# Tuning an antibody Fv against a DUF3630 protein

The target is a DUF3630 domain-containing protein from Alteromonadaceae: MQQLTAEALKQQASRQDELILLAFPLPDTPARANQFANRLGVVLDAVPQPPEWGADRMQVIYSAGELRFLLCIEWLCDAMWLEPAGGAASNTDTLWQHISSK

The starting binder is an antibody Fv: VH: EVKLLESGGGLVQPGGSLKLSCAASGFTVRYSRMNWVRQAPGKGLEWIGEIKPVSGKINYTPSLKDKFIISRDNAKNTLYLQMIKVRSEDTALYYCVRIGLGFSRYMSWGQGTLVTVSA VL: QAVVTQESALTTSPGETVTLTCRSSTGAVTDDHYANWVQEKPDHLFTGLIGGTSNRAPGVPARFSGSLIGDKAALTITGAQTEDEAIYFCALWIGKLLVFGGGTKLTVL

In silico complex, binder last:
């Protein structure tokens, strides 16, 4: 299991409409999903809230100063992405610049 | 501007095969949930299957699994549907459909391409 | 095999509010079914309206709204217009399958 780095994150991140797709293989256990979420917080200098679980998804809200964003992992879609999570100051451009700065 | 343009429909004899194309613009097929849906004359909508973003894993309606092959060409930004040993019941309009990620999951539809299976 | 059921036909008048419903044979419809609503106009022109229960697609008029009502997904048209006369399909993700309803023909007189 390789740890997420800022370089890997930037290489796999792709802007798609109103979200940023993360083209990684999805974690195959809840523990690994939590580890990814925690590591993402470290890489992005962002504080995660506790994960919220649905039937086939996990969601984690992060705060980095005024920027708020959401990690979504959905196993039925086989997809993982980030999206802005509130406030007029939190949009896809701001989130992208935050990722790119790391 | 999401745009989806299906092509390759036409007249085909029972037992024949046909490959439909969907040229996509305004988004990247590799990063999208891409789907095929059909509507037979006077009938409702039937989901054929999907190809998932990135991994390219394919999922079909079980009863249609042996009739169709979904594929994509990421370099051409194009989705395909191969029809195998067609029957008269396969006469339909065939639609390429992009389904969004995230909470919205809204659908973007092409105009459809008509396949007519006639002896 | 899951069946998704809609009213076959509804009639409304311009300016009225009408609600279309979408029921699953497998049980209550929840946000995990990501209900979608699609409008079909002549000749076989399909437009996605709502995804993920309540999220309007870009460019869709605000009079269209999606929700869950009881055990069903619902599409509400608040202040129906004559151009809203169409067939409306719902679709639900049930397990890993996308299942369409039979469609509701909405007539606006």
């Amino acid at each position: 299991m390789q740890q997420l780095t800022a370089e890997a994150l930037k290489q796999q991140a792709s802007r798609q409409d109103e979200l940023i797709l993360l083209a990684f293989p999805l974690p195959d256990t809840p523990a690994r999903a939590n580890q990814f979420a925690n590591r993402l917080g470290v890489v992005l200098d962002a504080v995660p809230q506790p994960p919220e679980w649905g039937a086939d998804r996990m969601q984690v809200i992060y705060s980095a100063g005024e920027l708020r964003f959401l990690l979504c992992i959905e196993w039925l879609c086989d997809a993982m992405w980030l999206e802005p999570a509130g406030g007029a100051a939190s949009n896809t451009d701001t989130l992208w610049q935050h990722i790119s700065s790391k | 501007e999401v745009k989806l343009l299906e092509s390759g429909g036409g007249l085909v004899q029972p037992g024949g095969s046909l490959k439909l194309s969907c040229a996509a613009s305004g988004f990247t097929v590799r990063y999208s949930r891409m789907n095929w849906v059909r509507q037979a004359p006077g009938k409702g909508l039937e989901w054929i299957g999907e190809i998932k973003p990135v991994s390219g894993k394919i999922n079909y309606t079980p009863s249609l699994k042996d009739k169709f092959i979904i594929s994509r060409d990421n370099a051409k930004n194009t989705l395909y549907l191969q029809m195998i040993k067609v029957r008269s019941e396969d006469t339909a309009l065939y639609y390429c459909v992009r389904i969004g990620l995230g909470f919205s999951r809204y659908m973007s539809w092409g105009q459809g391409t008509l396949v007519t299976v006639s002896a | 095999q899951a069946v998704v059921t809609q009213e076959s036909a509804l009639t409304t008048s311009p300016g009225e509010t009408v609600t279309l419903t979408c029921r699953s044979s497998t049980g209550a419809v929840t946000d995990d079914h990501y209900a979608n609503w699609v409008q079909e106009k002549p000749d076989h022109l399909f437009t996605g309206l709502i995804g993920g229960t309540s999220n309007r697609a870009p460019g869709v008029p605000a009079r269209f709204s999606g929700s869950l009502i009881g055990d069903k997904a619902a599409l509400t048209i608040t202040g129906a217009q004559t151009e809203d006369e169409a067939i409306y399909f719902c679709a639900l993700w049930i397990g890993k399958l996308l299942v369409f309803g039979g469609g509701t023909k909405l007539t606006v007189l």

Binder residues carry H: for the heavy chain or L: for the light chain and are numbered sequentially along each; target residues have no prefix. Every structure here is predicted, and every verdict on binding is inferred from those structures rather than measured.

The site combines a hydrophobic patch on the target's strands (L19, L21, A79, W81), the helical residues L76 and C77, and several charges. In CDR-H3, H:L101 rests on the patch, while H:R98 and H:R105 form salt bridges with D17 and E74. CDR-H1 reaches S14, Q16, L21 and C77, CDR-H2 gathers around D78, and the light chain meets R57 and L76. Each mutant is built on the best design so far, the incumbent, and compared with it.

## The charged contacts and the CDR-H3 tip

Per the model, binding after L:D32F moves downward relative to the starting design. The CDR-L1 aspartate forms a salt bridge with R57, whereas the phenylalanine finds no lasting partner. H:R105 also ends up near R57, so the swap probably costs both a favorable charge pair and some electrostatic repulsion. The starting design remains the incumbent.

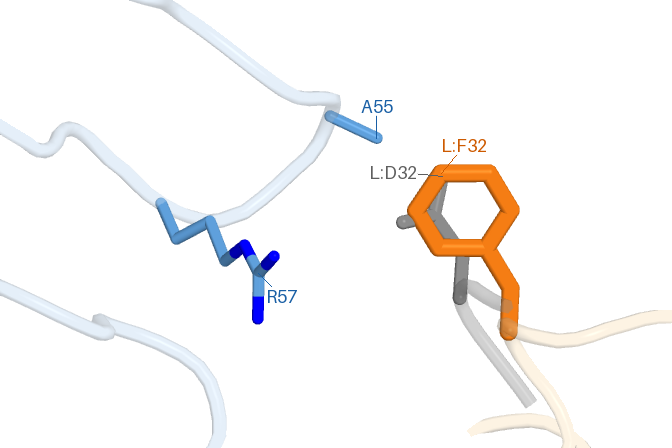
L:D32F near A55 and R57, with the old side chain in gray, the new one in orange and target residues in blue. Here and below, any dashes link polar atoms that lie close in one sampled model; only those that persist from model to model count as bonds in the text.

In this binder, combining H:R98T, H:G102A and L:K96E sharply reduces predicted binding. In the incumbent, H:R98 pairs with D17, H:G102 grazes L19, W81 and E83, and L:K96 lies against L76. The mutant cannot be placed reliably on the target, so its contacts are unknown. Losing positive charge against a largely acidic site is a plausible cause, but no single swap can be blamed.

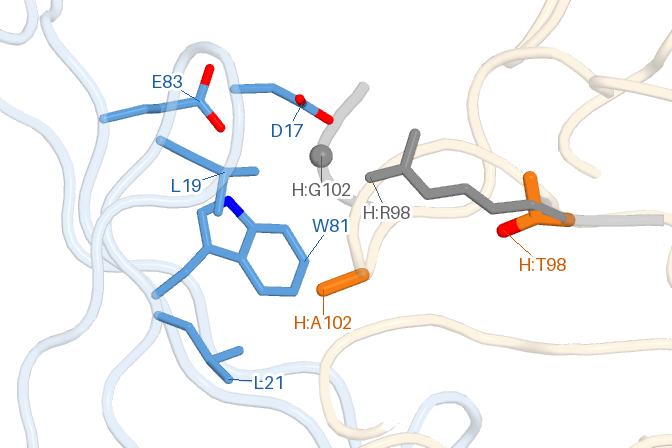
H:G102A and H:R98T laid onto the incumbent's pose, with D17, L19, L21, W81 and E83.

The binder bearing H:R98L, L:D32A and L:Y34K is predicted to stick far worse than the incumbent. These swaps remove the side chains that form salt bridges with D17 and R57, along with the tyrosine that hydrogen-bonds to R57. No dependable pose emerges, perhaps because the heavy and light chains give up polar anchors together.

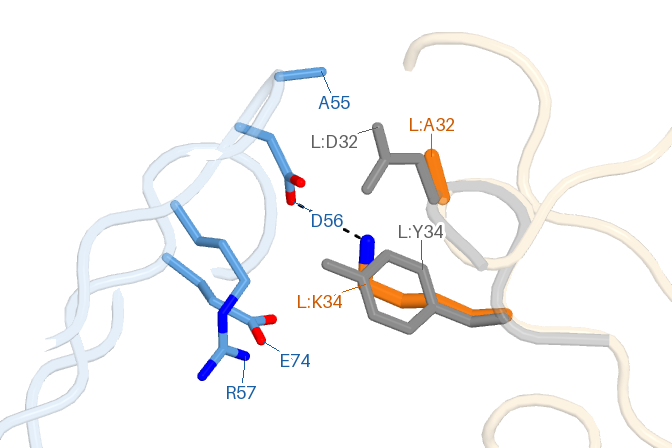
L:Y34K and L:D32A with A55, D56, R57 and E74.

The set H:G102Y, H:F103L and L:K96I seems, in the model, to hurt binding badly. Beforehand, H:F103 touches Q59 and L70, L:K96 touches L76, and H:G102 skims the hydrophobic patch. Afterward, the binder's position is too uncertain to read contacts from. A tyrosine in place of glycine could crowd or reshape the loop, though this mutant does not isolate that effect.

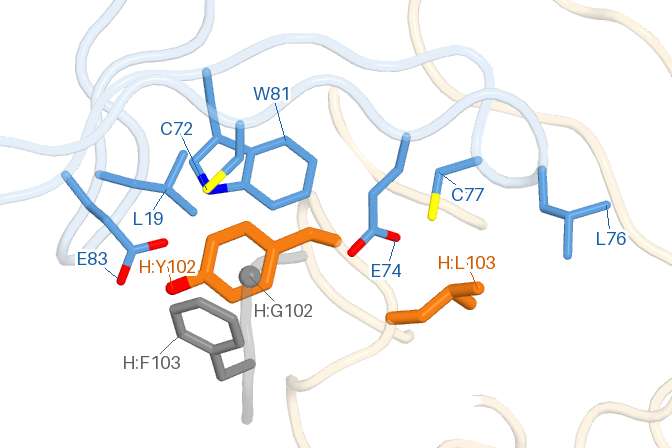
H:G102Y and H:F103L superimposed on the incumbent's pose, with target residues including L19, E74, W81 and E83.

After H:K52H, H:S55N and L:D32G, the computed affinity is much lower. In CDR-H2, H:K52 hydrogen-bonds to the L76 backbone and leans on D78, while H:S55 hydrogen-bonds to D78. Histidine and asparagine can donate hydrogen bonds too, but their reach and geometry differ, and glycine cannot replace the L:D32 salt bridge. Without a trustworthy pose for the mutant, these remain possible explanations. The starting design still stands.

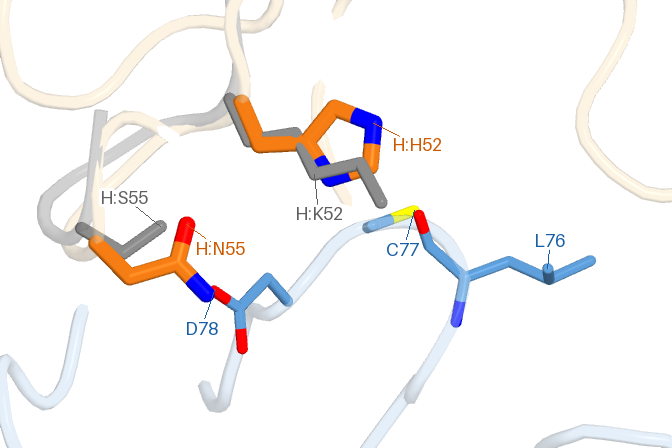
H:K52H and H:S55N laid onto the incumbent's pose beside L76, C77 and D78.

## Around L76, C77 and A23

Modelled binding after L:G95S moves upward relative to the incumbent. This CDR-L3 glycine only brushes L76, and the serine makes no persistent contact itself. Elsewhere, L:Y34 and L:W93 now settle against L76, and H:F103 leaves Q59. Serine restricts the backbone more than glycine does, so it may favor a loop shape that brings the aromatic rings onto the leucine. This mutant becomes the incumbent.

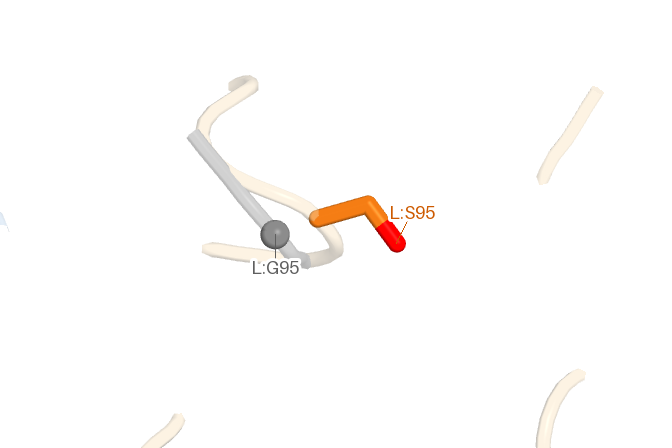
L:G95S, with no target residue close enough to be drawn.

Making H:R33S, H:S55G and L:Y34W together greatly reduces predicted binding. In the incumbent, H:R33 lies against C77, H:S55 bonds to D78, and L:Y34 bonds to R57 while touching E74 and L76. The model finds no convincing placement for the mutant. Trimming two contacting side chains while enlarging a third may disturb too much of the fit.

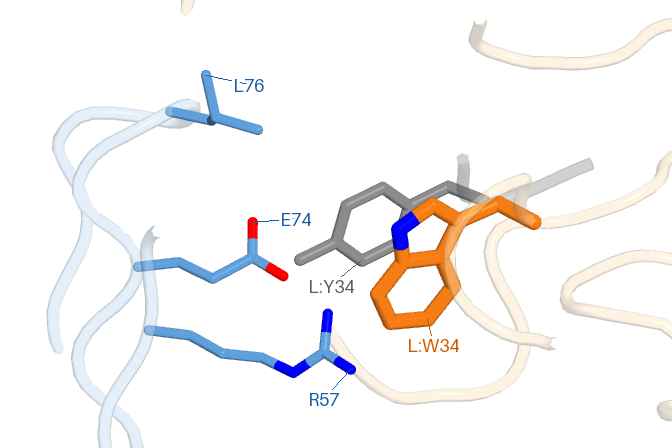
L:Y34W with R57, E74 and L76.

The binder bearing H:V54A is expected to hold the target less well than the incumbent. The CDR-H2 valine reaches A23, but the shorter alanine has no stable contact. Nothing else changes in the contacts, which suggests that even this small hydrophobic touch is useful. Valine stays.

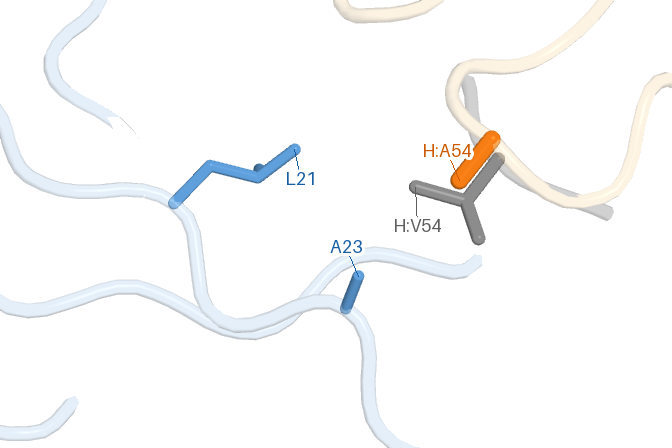
H:V54A beside L21 and A23.

## The heavy-chain loops over the strands

H:S104Y seems to hurt binding in the model. The CDR-H3 serine sits at the fringe of D17 and E18, and the tyrosine finds no steady partner. Its neighbors rearrange: H:L101 trades C77 and A79 for L19, H:F103 moves from E83 to R57, and H:R33 gains a salt bridge with E74. In this loop, the larger ring apparently shifts the fit without earning a contact itself. The swap is set aside.

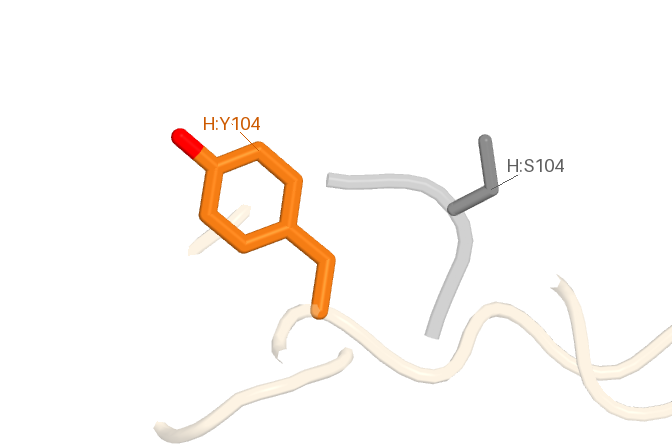
H:S104Y with the old binder laid onto the new pose and no target residue near enough to be drawn.

After H:Y31W, H:L101I and H:F103N, the predicted affinity is lower. At H:31, contact with Q16 and L21 gives way to a broader spread over S14, L21, L22 and A23. The isoleucine keeps A79 and W81 but exchanges C77 for L19, and the asparagine loses the phenylalanine's contact with E83. H:S32 and H:T28 gain hydrogen bonds to Q16, the latter through the backbone. Added contacts thus need not improve a design, and which swap causes the decline is unresolved.

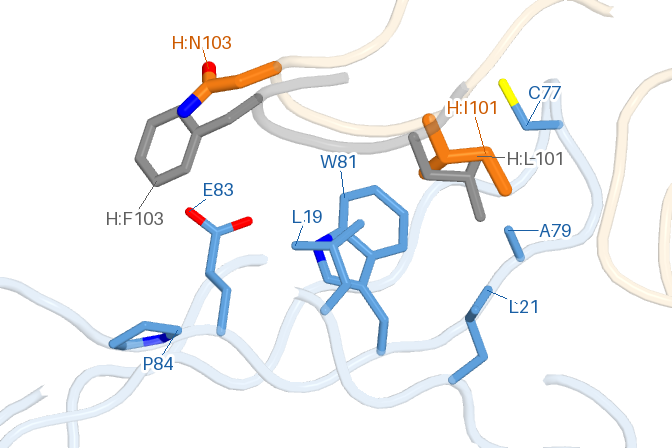
H:L101I and H:F103N among target residues including L19, C77, A79, W81 and E83.

Per the model, H:G102R moves binding downward from the incumbent. Like the glycine, the arginine only skims L19, W81 and E83, and it forms no salt bridge despite the acids nearby. CDR-H1 gains hydrogen bonds to S14 and Q16, while H:Y31 loses its packing against Q16 and L:Y34 its packing against E74. The contacts give no clear cause; the loop may need glycine's small size or flexibility.

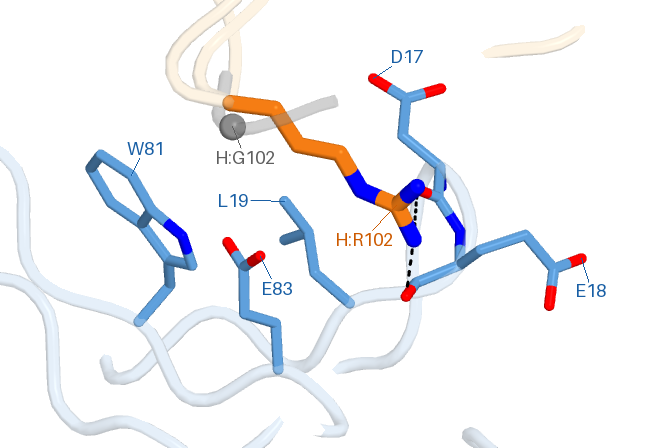
H:G102R with D17, E18, L19, W81 and E83.

In this binder, the trio H:R30E, H:R33Y and H:S104G strongly reduces computed binding. Position H:30 has no lasting contact in either form, the tyrosine at H:33 keeps the contact with C77, and H:104 loses only a faint touch on D17 and E18. These small changes do not explain so large a drop. Charge might, since two arginines disappear and a glutamate arrives opposite an acidic site.

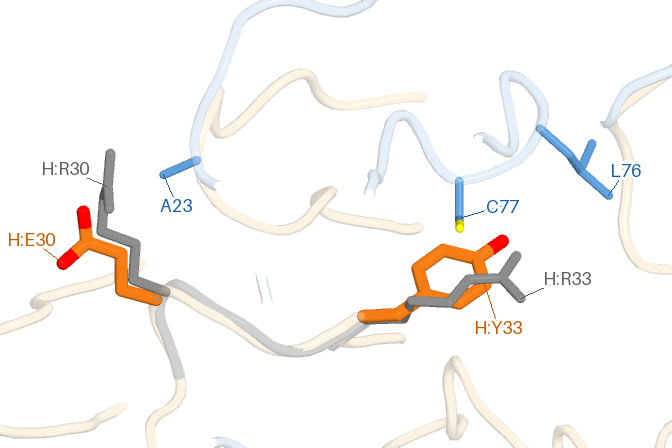
H:R33Y and H:R30E with A23, L76 and C77.

The binder bearing H:G102L is predicted to stick far worse than the incumbent. The leucine does press against E18 and L19, where glycine hardly reaches the surface, but H:F103 loses E83. A charged and a hydrophobic side chain have now each lost ground here alone, as have the combinations containing alanine and tyrosine. The likeliest reading is that the loop needs glycine at this position to sit well.

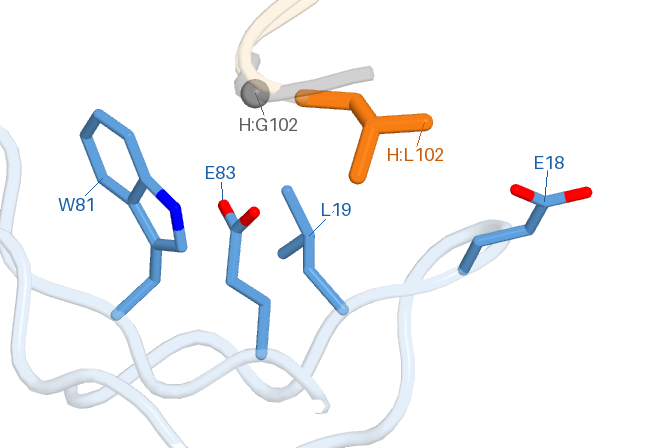
H:G102L beside E18, L19, W81 and E83.

## CDR-L1 and the surface around R57

L:Y34R seems to help binding, according to the model. The tyrosine hydrogen-bonds to R57 and touches E74 and L76. The arginine keeps L76 and forms salt bridges with D56 and E74, which presumably outweigh its closeness to the positive R57. CDR-H1 gains hydrogen bonds to S14 and Q16, while the packing of H:Y31 against Q16 and of H:F103 against E83 lapses. The earlier lysine at L:34 came with the removal of two salt-bridging residues, so it does not test charge alone. L:Y34R joins L:G95S in the incumbent.

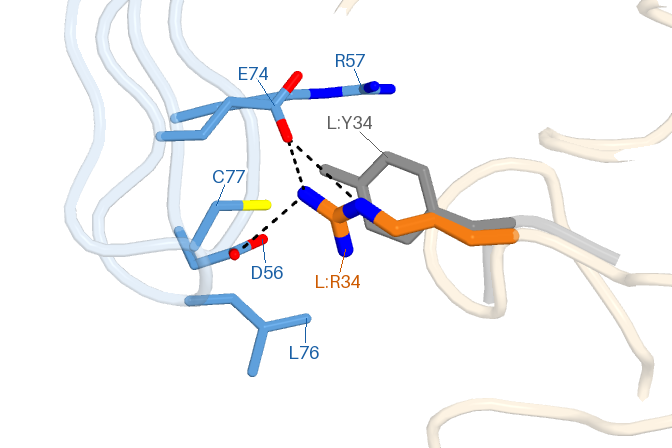
L:Y34R with D56, R57, E74, L76 and C77.

## CDR-H3 between D17 and W81

After H:F103P, H:S104Y and L:H33G, the predicted affinity is higher. The serine at H:104 touches D17, whereas the tyrosine lies across D17, E18 and L19. The proline, like the phenylalanine before it, only grazes the target, and L:33 has no steady contact either way. H:K57 recovers a salt bridge to D78 present in the starting design. Meanwhile H:L101 leaves C77, and the bridges from L:D32 to R57 and from L:R34 to E74 are lost.

Recall that H:S104Y alone lowers predicted binding in an earlier incumbent. The neighboring proline may now orient the ring toward the target, but L:H33G and L:Y34R also differ between the two mutants, so the credit cannot be assigned. All three new swaps are carried forward.

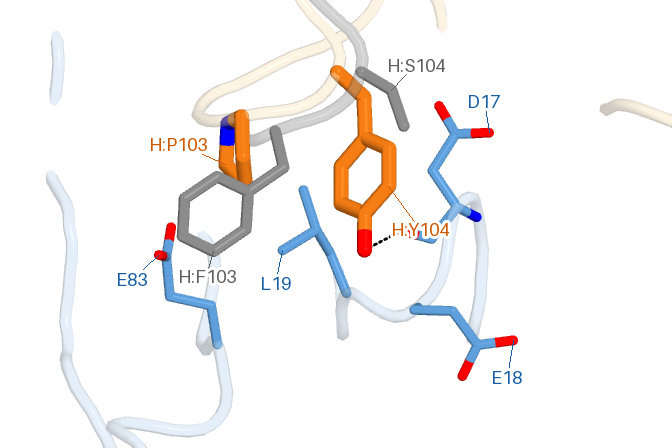
H:S104Y and H:F103P with D17, E18, L19 and E83.

Modelled binding after H:Y104R moves downward relative to this incumbent. The arginine keeps contact with D17 but gives up E18 and L19, and it forms no salt bridge with either acid. L:R34 also comes close to R57 again. A broad ring seems to suit this spot better than a complementary charge does, so tyrosine stays.

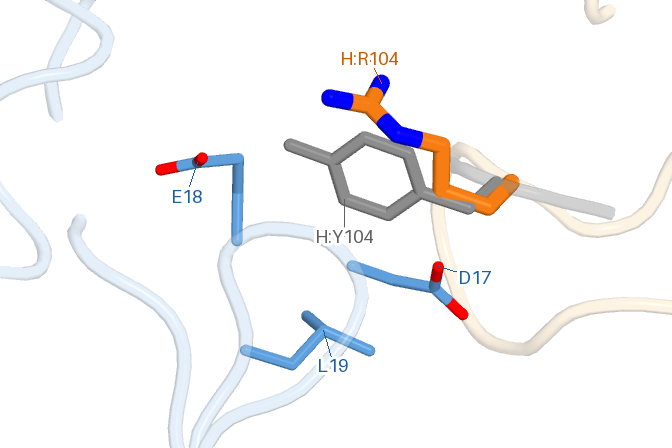
H:Y104R beside D17, E18 and L19.

In this binder, H:L101M reduces predicted binding. Methionine touches A79 and W81 just as leucine does, but the salt bridge between H:K57 and D78 disappears. The local contacts do not explain the result, though the branched leucine may fit the patch more snugly than a flexible methionine. The incumbent is kept.

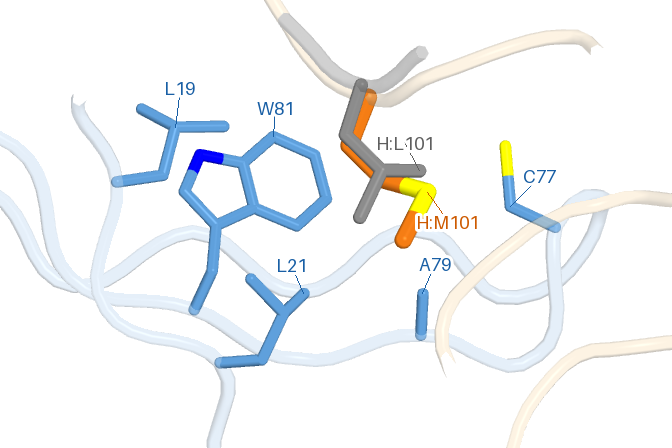
H:L101M with L19, L21, C77, A79 and W81.

## The whole interface

The best design overall carries H:F103P, H:S104Y, L:H33G, L:Y34R and L:G95S. It is predicted to bind far better than the start, and its interface is modelled with confidence.

Its sequence is: VH: EVKLLESGGGLVQPGGSLKLSCAASGFTVRYSRMNWVRQAPGKGLEWIGEIKPVSGKINYTPSLKDKFIISRDNAKNTLYLQMIKVRSEDTALYYCVRIGLGPYRYMSWGQGTLVTVSA VL: QAVVTQESALTTSPGETVTLTCRSSTGAVTDDGRANWVQEKPDHLFTGLIGGTSNRAPGVPARFSGSLIGDKAALTITGAQTEDEAIYFCALWISKLLVFGGGTKLTVL

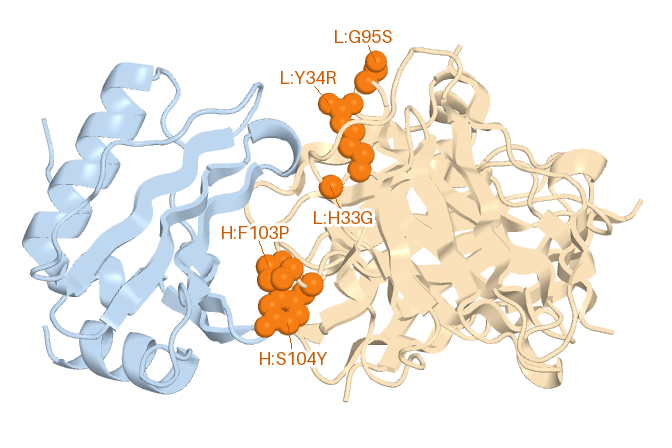
The final complex, with the target in pale blue, the binder in pale orange and the side chains that differ from the start as orange spheres.

The predictions favor a binder that meets this target's acids with well-placed positive charges and hydrogen-bond donors: H:R98 at D17, H:R105 at E74, and H:K52, H:S55 and H:K57 around D78. Support for these comes from contacts and combined swaps, so their individual worth is uncertain. H:T28, H:Y31 and H:S32 add hydrogen bonds along S14 and Q16, while H:R33 and L:K96 rest against C77 and L76.

On the hydrophobic surface, the predictions favor leucine at H:101 against A79 and W81, and valine at H:54 against A23. Tyrosine at H:104 covers D17 through L19 in the setting that includes proline at H:103. In the light chain, serine at L:95 and arginine at L:34 each improve predicted binding as single swaps, although neither holds a steady target contact in the final model.

The changes to avoid, by these predictions, are replacing the glycine at H:102, shortening H:V54, putting phenylalanine at L:32, and stripping several polar anchors or positive charges at once. An acid nearby is not enough reason to add arginine: at H:102 and H:104 it finds no salt bridge, and predicted binding falls.